Client: What is the target, and how does the starting design sit on it?

Consultant: The target is a DnaD domain-containing protein from Mycoplasma, possibly just one domain of it. All structures and outcomes here are computed, not measured.

Client: These are the sequences.

Target: MEIIKDCWKNNKISPSKLIKLSTLSIKLNEKNEYYLSISELKGLIKNELNPIEDDFDIEKYHLFWKNFLNQQDKKELKREFKELFSKYTNVIFYLKLTRKKNVPLAMENWIKECSNQKNFNATILNGIISFVFSLLKKIPVKYLTTMCENLNNDGIHTTDQLLSHIKEVLKYERVKKNRLGLTVEEISK

Starting binder: NDDEDDPNESPLARDERRARNRLGRASAEAVRIKDQGLADEGFEKWMRAMFQYARDLREARRRNQ

Consultant: The 65-residue minibinder uses two helices. From the first, Ala30 and Lys34 lie against target Trp8. The second runs from target Lys5 and Lys9, which form salt bridges with binder Asp40, across a largely nonpolar surface to the strands around target Tyr34.

Client: What does Ala30→Met do in the binder's first helix?

Consultant: Predicted binding is far weaker. Alanine rests against target Trp8, whereas methionine only grazes Ile19, and the binder shifts. There is probably too little room for a long side chain.

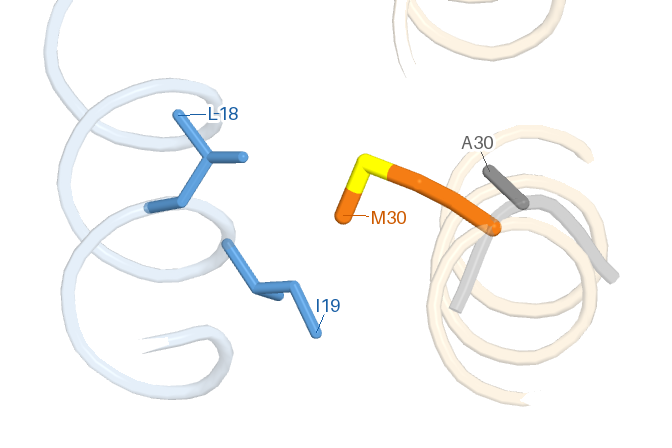
Ala30→Met near target Leu18 and Ile19, with the old binder overlaid on the new pose (old side chain gray, new orange, target blue). The close-ups each come from a single predicted structure, whose polar contacts are dashed; the text goes by what most predictions agree on, which may be fewer bonds.

Client: And Phe43→Val, in the second helix?

Consultant: It ranks far lower. Phenylalanine covers target Met1, Ile4, Lys5 and Trp8; with valine, the model finds no reliable placement. Valine is presumably too short to span that patch.

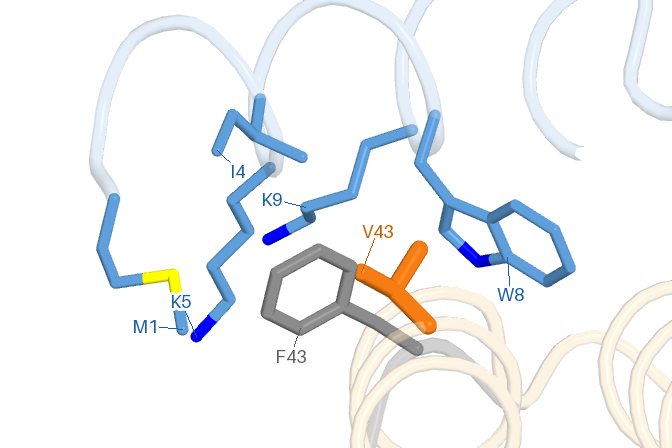
Phe43→Val on the earlier pose, near target Ile4, Lys5 and Trp8.

Client: What about Lys34→Phe, Met47→Arg and Arg58→Ser together?

Consultant: By the model, this variant is much less likely to bind, and its position is uncertain. Phenylalanine cannot make Lys34's hydrogen bonds to target Asn11 and the Trp8 backbone. Arginine brings charge where Met47 meets target Met1, and serine may not reach Glu33 as Arg58 does. Any of these could be responsible.

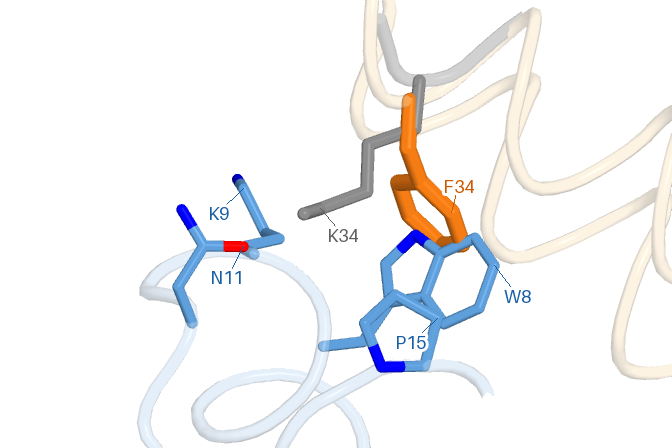
Lys34→Phe on the earlier pose, near target Trp8 and Asn11.

Client: How do Arg20→Phe, Leu23→Phe and Trp46→Phe fare?

Consultant: They rank higher, and this becomes the best design so far. Arg20 and Leu23 only brush target Thr23, but both new rings settle against it, and Phe23 also reaches Ile19. Phe46 gives up target Ile4 while keeping Trp8, Leu18 and Ile19. Binder Met50 trades target Thr23 and Ile26 for Leu41. Broader nonpolar coverage from the first helix may help, though no substitution is isolated.

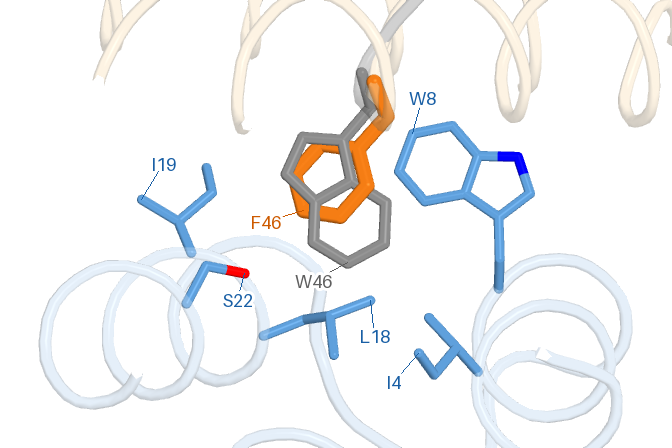
Trp46→Phe near target Trp8, Leu18 and Ile19.

Client: From that design, what happens with Ala30→Asp, Phe46→Gln and Phe51→Tyr?

Consultant: Predicted binding weakens sharply, and no trustworthy pose emerges. Each adds polarity at a nonpolar contact: Ala30 with target Trp8, Phe46 with Trp8, Leu18 and Ile19, and Phe51 with Leu36 and Ile38. Burying polar groups without partners is a plausible cost.

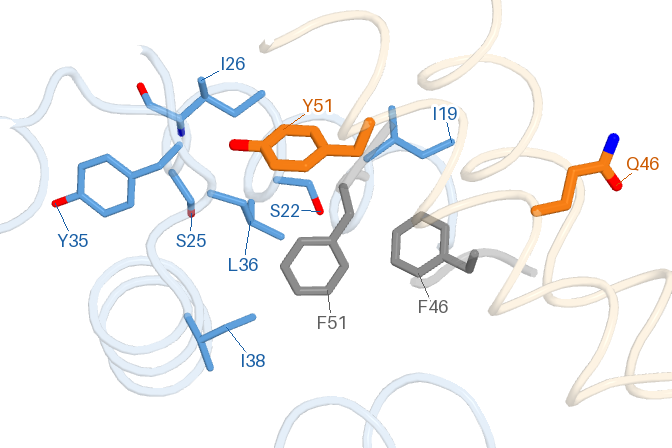
Phe46→Gln and Phe51→Tyr on the earlier pose, near target Ile19, Leu36 and Ile38.

Client: And Tyr53→His alone?

Consultant: The design falls far down the ranking. Tyrosine lies against target Thr23 and Ile26, while the histidine variant cannot be placed with confidence. Its smaller, more polar ring likely covers them poorly.

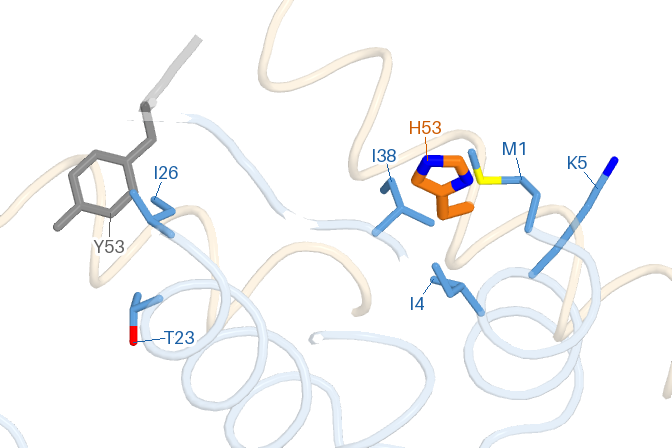
Tyr53→His on the earlier pose, near target Thr23 and Ile26.

Client: What comes of Phe20→Tyr, Phe23→Glu and Ala39→Ile?

Consultant: The model makes binding much less likely, and leaves the arrangement unresolved. Both phenylalanines touch target Thr23, and glutamate would put charge beside Ile19. Ala39 sits against target Lys9, close enough for its backbone to hydrogen-bond to Trp8, so isoleucine may crowd it. Their effects can't be separated.

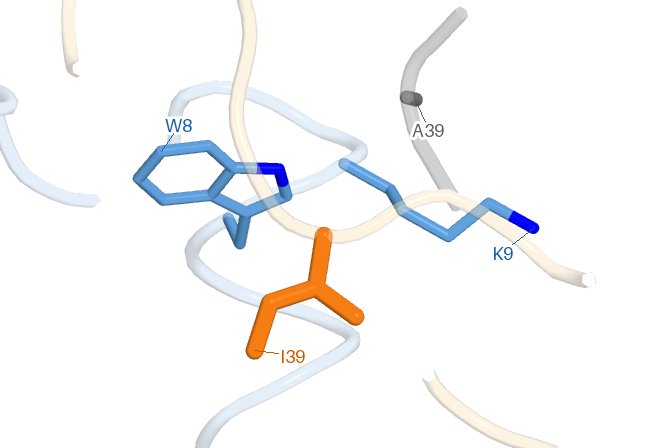
Ala39→Ile on the earlier pose, near target Trp8 and Lys9.

Client: How about Phe46→Ile, Ala54→Phe and Arg58→Leu?

Consultant: That combination ranks much lower, with no dependable pose. Isoleucine removes the ring beside target Trp8, and phenylalanine may not fit where Ala54 meets target Ile26 and Tyr35. Leucine also cannot supply the hydrogen bond Arg58 now makes to the target's Tyr34 backbone.

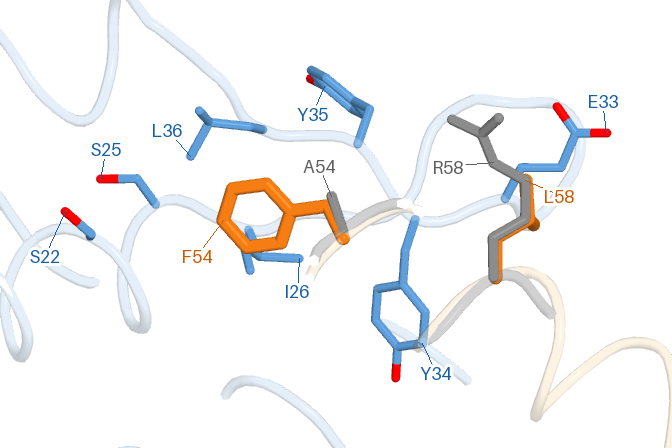
Ala54→Phe and Arg58→Leu on the earlier pose, near target Ile26, Tyr34 and Tyr35.

Client: What does Met47→Phe change?

Consultant: Predicted binding is about the same, so methionine stays. The ring keeps target Met1 and adds Ile38. This position seems to accept either nonpolar side chain, and the extra contact brings no clear benefit.

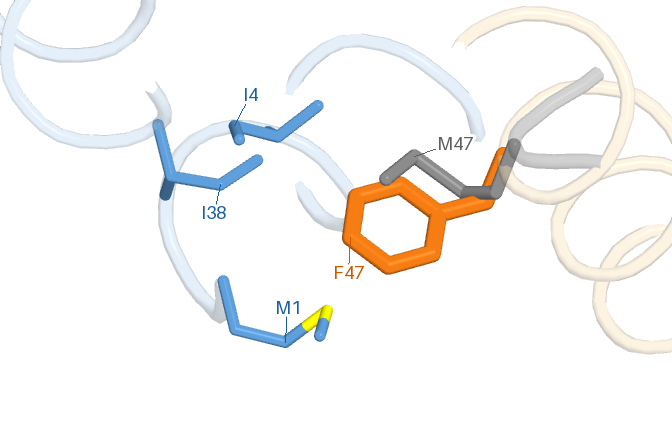
Met47→Phe near target Met1 and Ile38.

Client: And Ser27→Ala, Lys34→Glu and Phe51→Arg?

Consultant: Predicted binding is much weaker, and the binder has no convincing placement. Ser27, beside target Ile19, changes modestly. Glutamate cannot donate hydrogen bonds as Lys34 does, and arginine puts charge by target Leu36 and Ile38. Those two are the likelier causes.

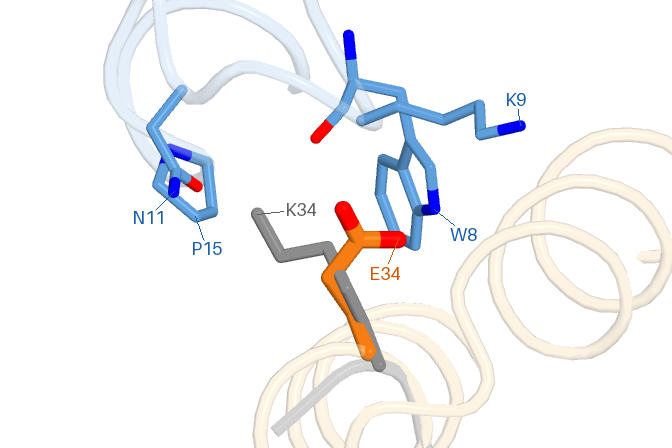
Lys34→Glu on the earlier pose, near target Trp8 and Asn11.

Client: What about Phe46→Pro?

Consultant: It ranks far lower, without a credible pose. Proline removes the ring contacting target Trp8, Leu18 and Ile19. Lacking a backbone NH, it may also distort the binder's second helix.

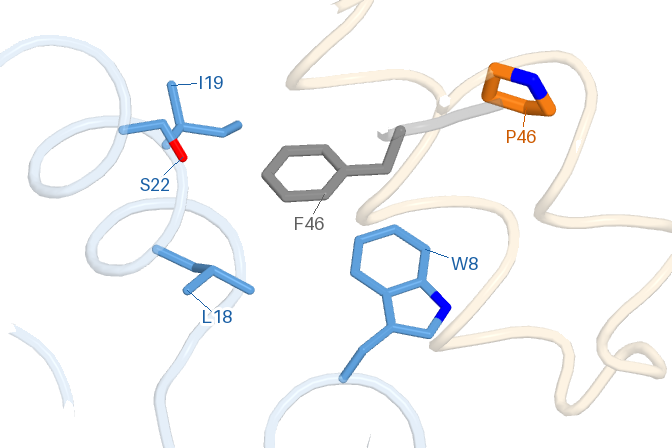
Phe46→Pro on the earlier pose, near target Trp8, Leu18 and Ile19.

Client: How does Phe43→Trp compare?

Consultant: The ranking is essentially unchanged, and phenylalanine is kept. Tryptophan covers the same target Met1, Ile4, Lys5 and Trp8, although binder Ala39 loses its hydrogen bond and Asp40 its salt bridge to target Lys5. Considering valine's result, a large ring seems to suit this patch.

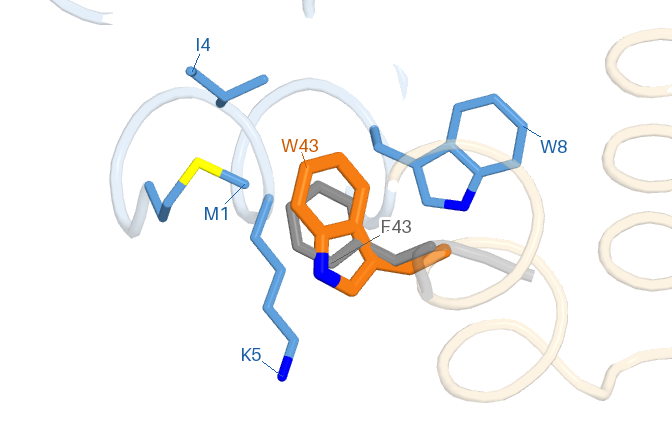
Phe43→Trp near target Met1, Ile4, Lys5 and Trp8.

Client: And Met50→Leu?

Consultant: Predicted binding is stronger, making this the best design so far. Leucine keeps target Ser22 and Leu36 but lets go of Leu41. Binder Phe51 loses target Ile38, and Arg61 gains contact with Asn32. The contacts don't clearly explain the gain; leucine may fit more neatly, and it favors helices and has less flexibility to lose on binding.

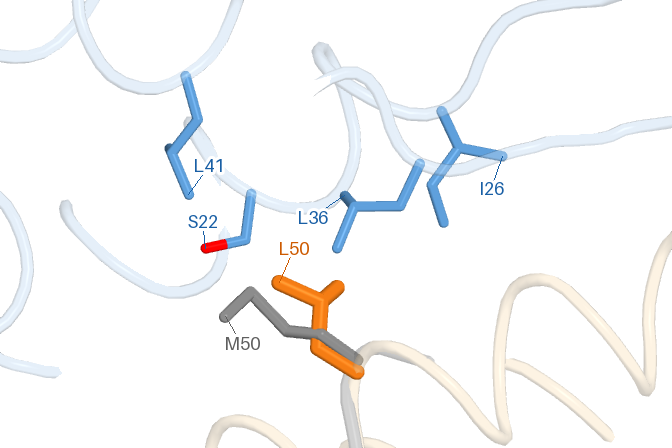
Met50→Leu near target Ser22, Leu36 and Leu41.

Client: With Leu50 in place, what do Glu16→Val, Phe46→Val and Leu57→Trp do?

Consultant: Binding becomes far less likely in the model, with no settled pose. Glu16 only skims target Tyr34, so the others are more suspect. Valine may leave a gap where Phe46 meets target Trp8 and Leu18, and tryptophan may overfill Leu57's place against target Ile26 and Tyr34.

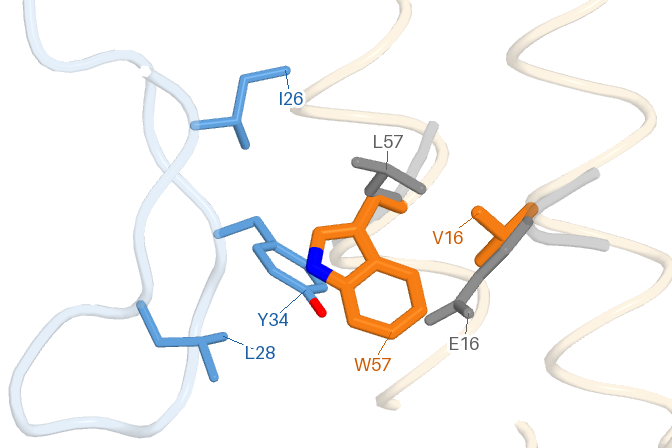
Leu57→Trp and Glu16→Val on the earlier pose, near target Ile26 and Tyr34.

Client: What about Lys34→Glu, Phe43→Leu and Leu57→Phe?

Consultant: The variant ranks much lower, and its placement is unreliable. It removes Lys34's hydrogen-bond donor and Phe43's ring, both beside target Trp8, and adds bulk by Ile26 and Tyr34. That echoes earlier rounds without singling out a cause.

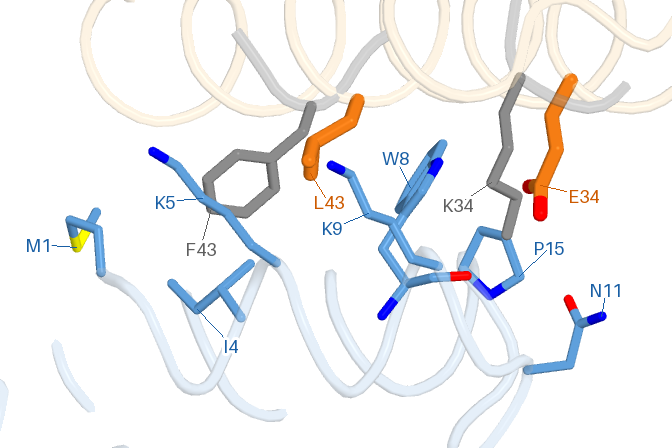
Phe43→Leu and Lys34→Glu near target Ile4, Trp8 and Asn11.

Client: And Phe23→Tyr, Lys34→His and Gln52→Arg?

Consultant: Predicted binding drops steeply, which the local contacts don't explain. Tyr23 keeps target Ile19 and Thr23 and adds a hydrogen bond to the latter. His34 preserves lysine's hydrogen bonds and adds target Pro15, while position 52 has no steady contact either way. Some losses lie elsewhere: binder Val31 leaves target Trp8, Phe43 leaves Met1, and Asp40 parts from Lys5.

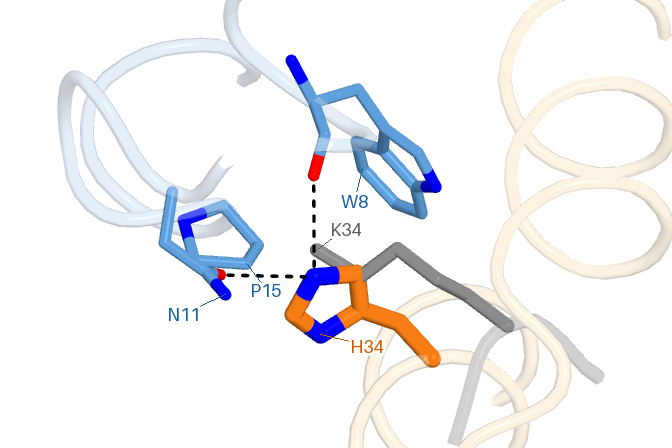
Lys34→His near target Trp8, Asn11 and Pro15.

Client: What does Leu50→Phe do?

Consultant: It ranks far lower, so leucine stays. The ring keeps target Ser22, loses Leu36, and reaches Ile26, Ser37, Ile38 and Leu41. Meanwhile binder Phe23 leaves target Ile19 and Thr23, and Asp40 loses Lys5. The bulk may push the helices out of position, so touching more residues need not mean fitting better.

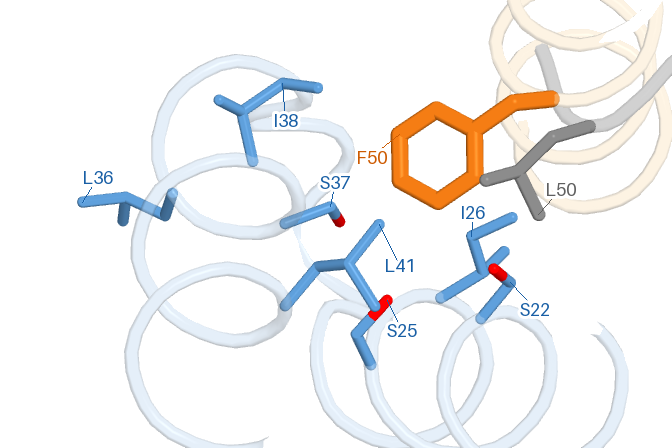
Leu50→Phe near target Ser22, Ile26, Leu36 and Ile38.

Client: How about Ser27→Asn, Phe51→Met and Arg58→Ile?

Consultant: By the model, this is much less likely to bind, and its pose is doubtful. Asparagine adds polar bulk by target Ile19, methionine replaces the ring on Leu36, and isoleucine removes a positive charge beside Glu33. Each could contribute.

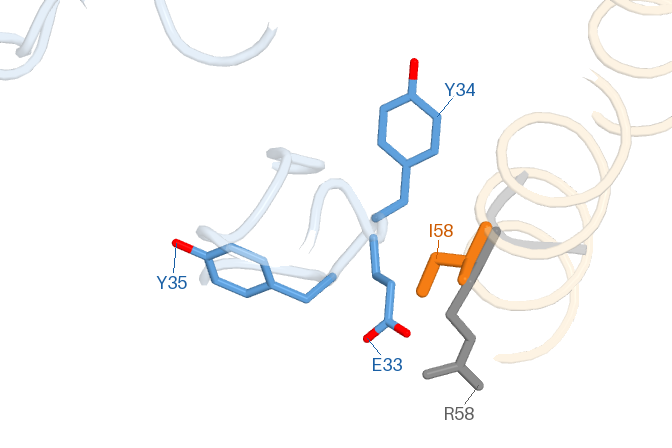
Arg58→Ile on the earlier pose, near target Glu33 and Tyr34.

Client: Which design is best overall?

Consultant: The one carrying Arg20→Phe, Leu23→Phe, Trp46→Phe and Met50→Leu. It ranks far above the start, and its interface is predicted with confidence.

Final binder: NDDEDDPNESPLARDERRAFNRFGRASAEAVRIKDQGLADEGFEKFMRALFQYARDLREARRRNQ

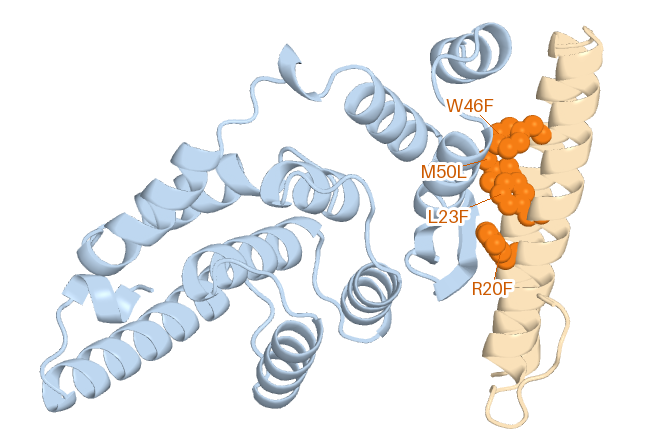
The final complex, with the target pale blue, the binder pale orange and the changed side chains as orange spheres.

Client: So what does this target want from a binder?

Consultant: The predictions favor nonpolar side chains of the right size. Around target Trp8, that means a small Ala30, phenylalanine or tryptophan at binder position 43, and Phe46. Further along, they favor Leu50 against target Ser22 and Leu36, and Tyr53 against Thr23 and Ile26. Position 47 takes methionine or phenylalanine.

Rings at binder positions 20 and 23, covering target Thr23 and Ile19, also look useful, though they arrive together with Phe46. Support for keeping Lys34, Phe51, Leu57 and Arg58, and small residues at 39 and 54, likewise comes only from combined substitutions. Binder Asp40 and Arg61 provide polar contacts at either end but are never varied.

The predictions argue against extra bulk at 30 and 50, small replacements for the rings at 43 and 53, proline at 46 and, less certainly, charge on the nonpolar face.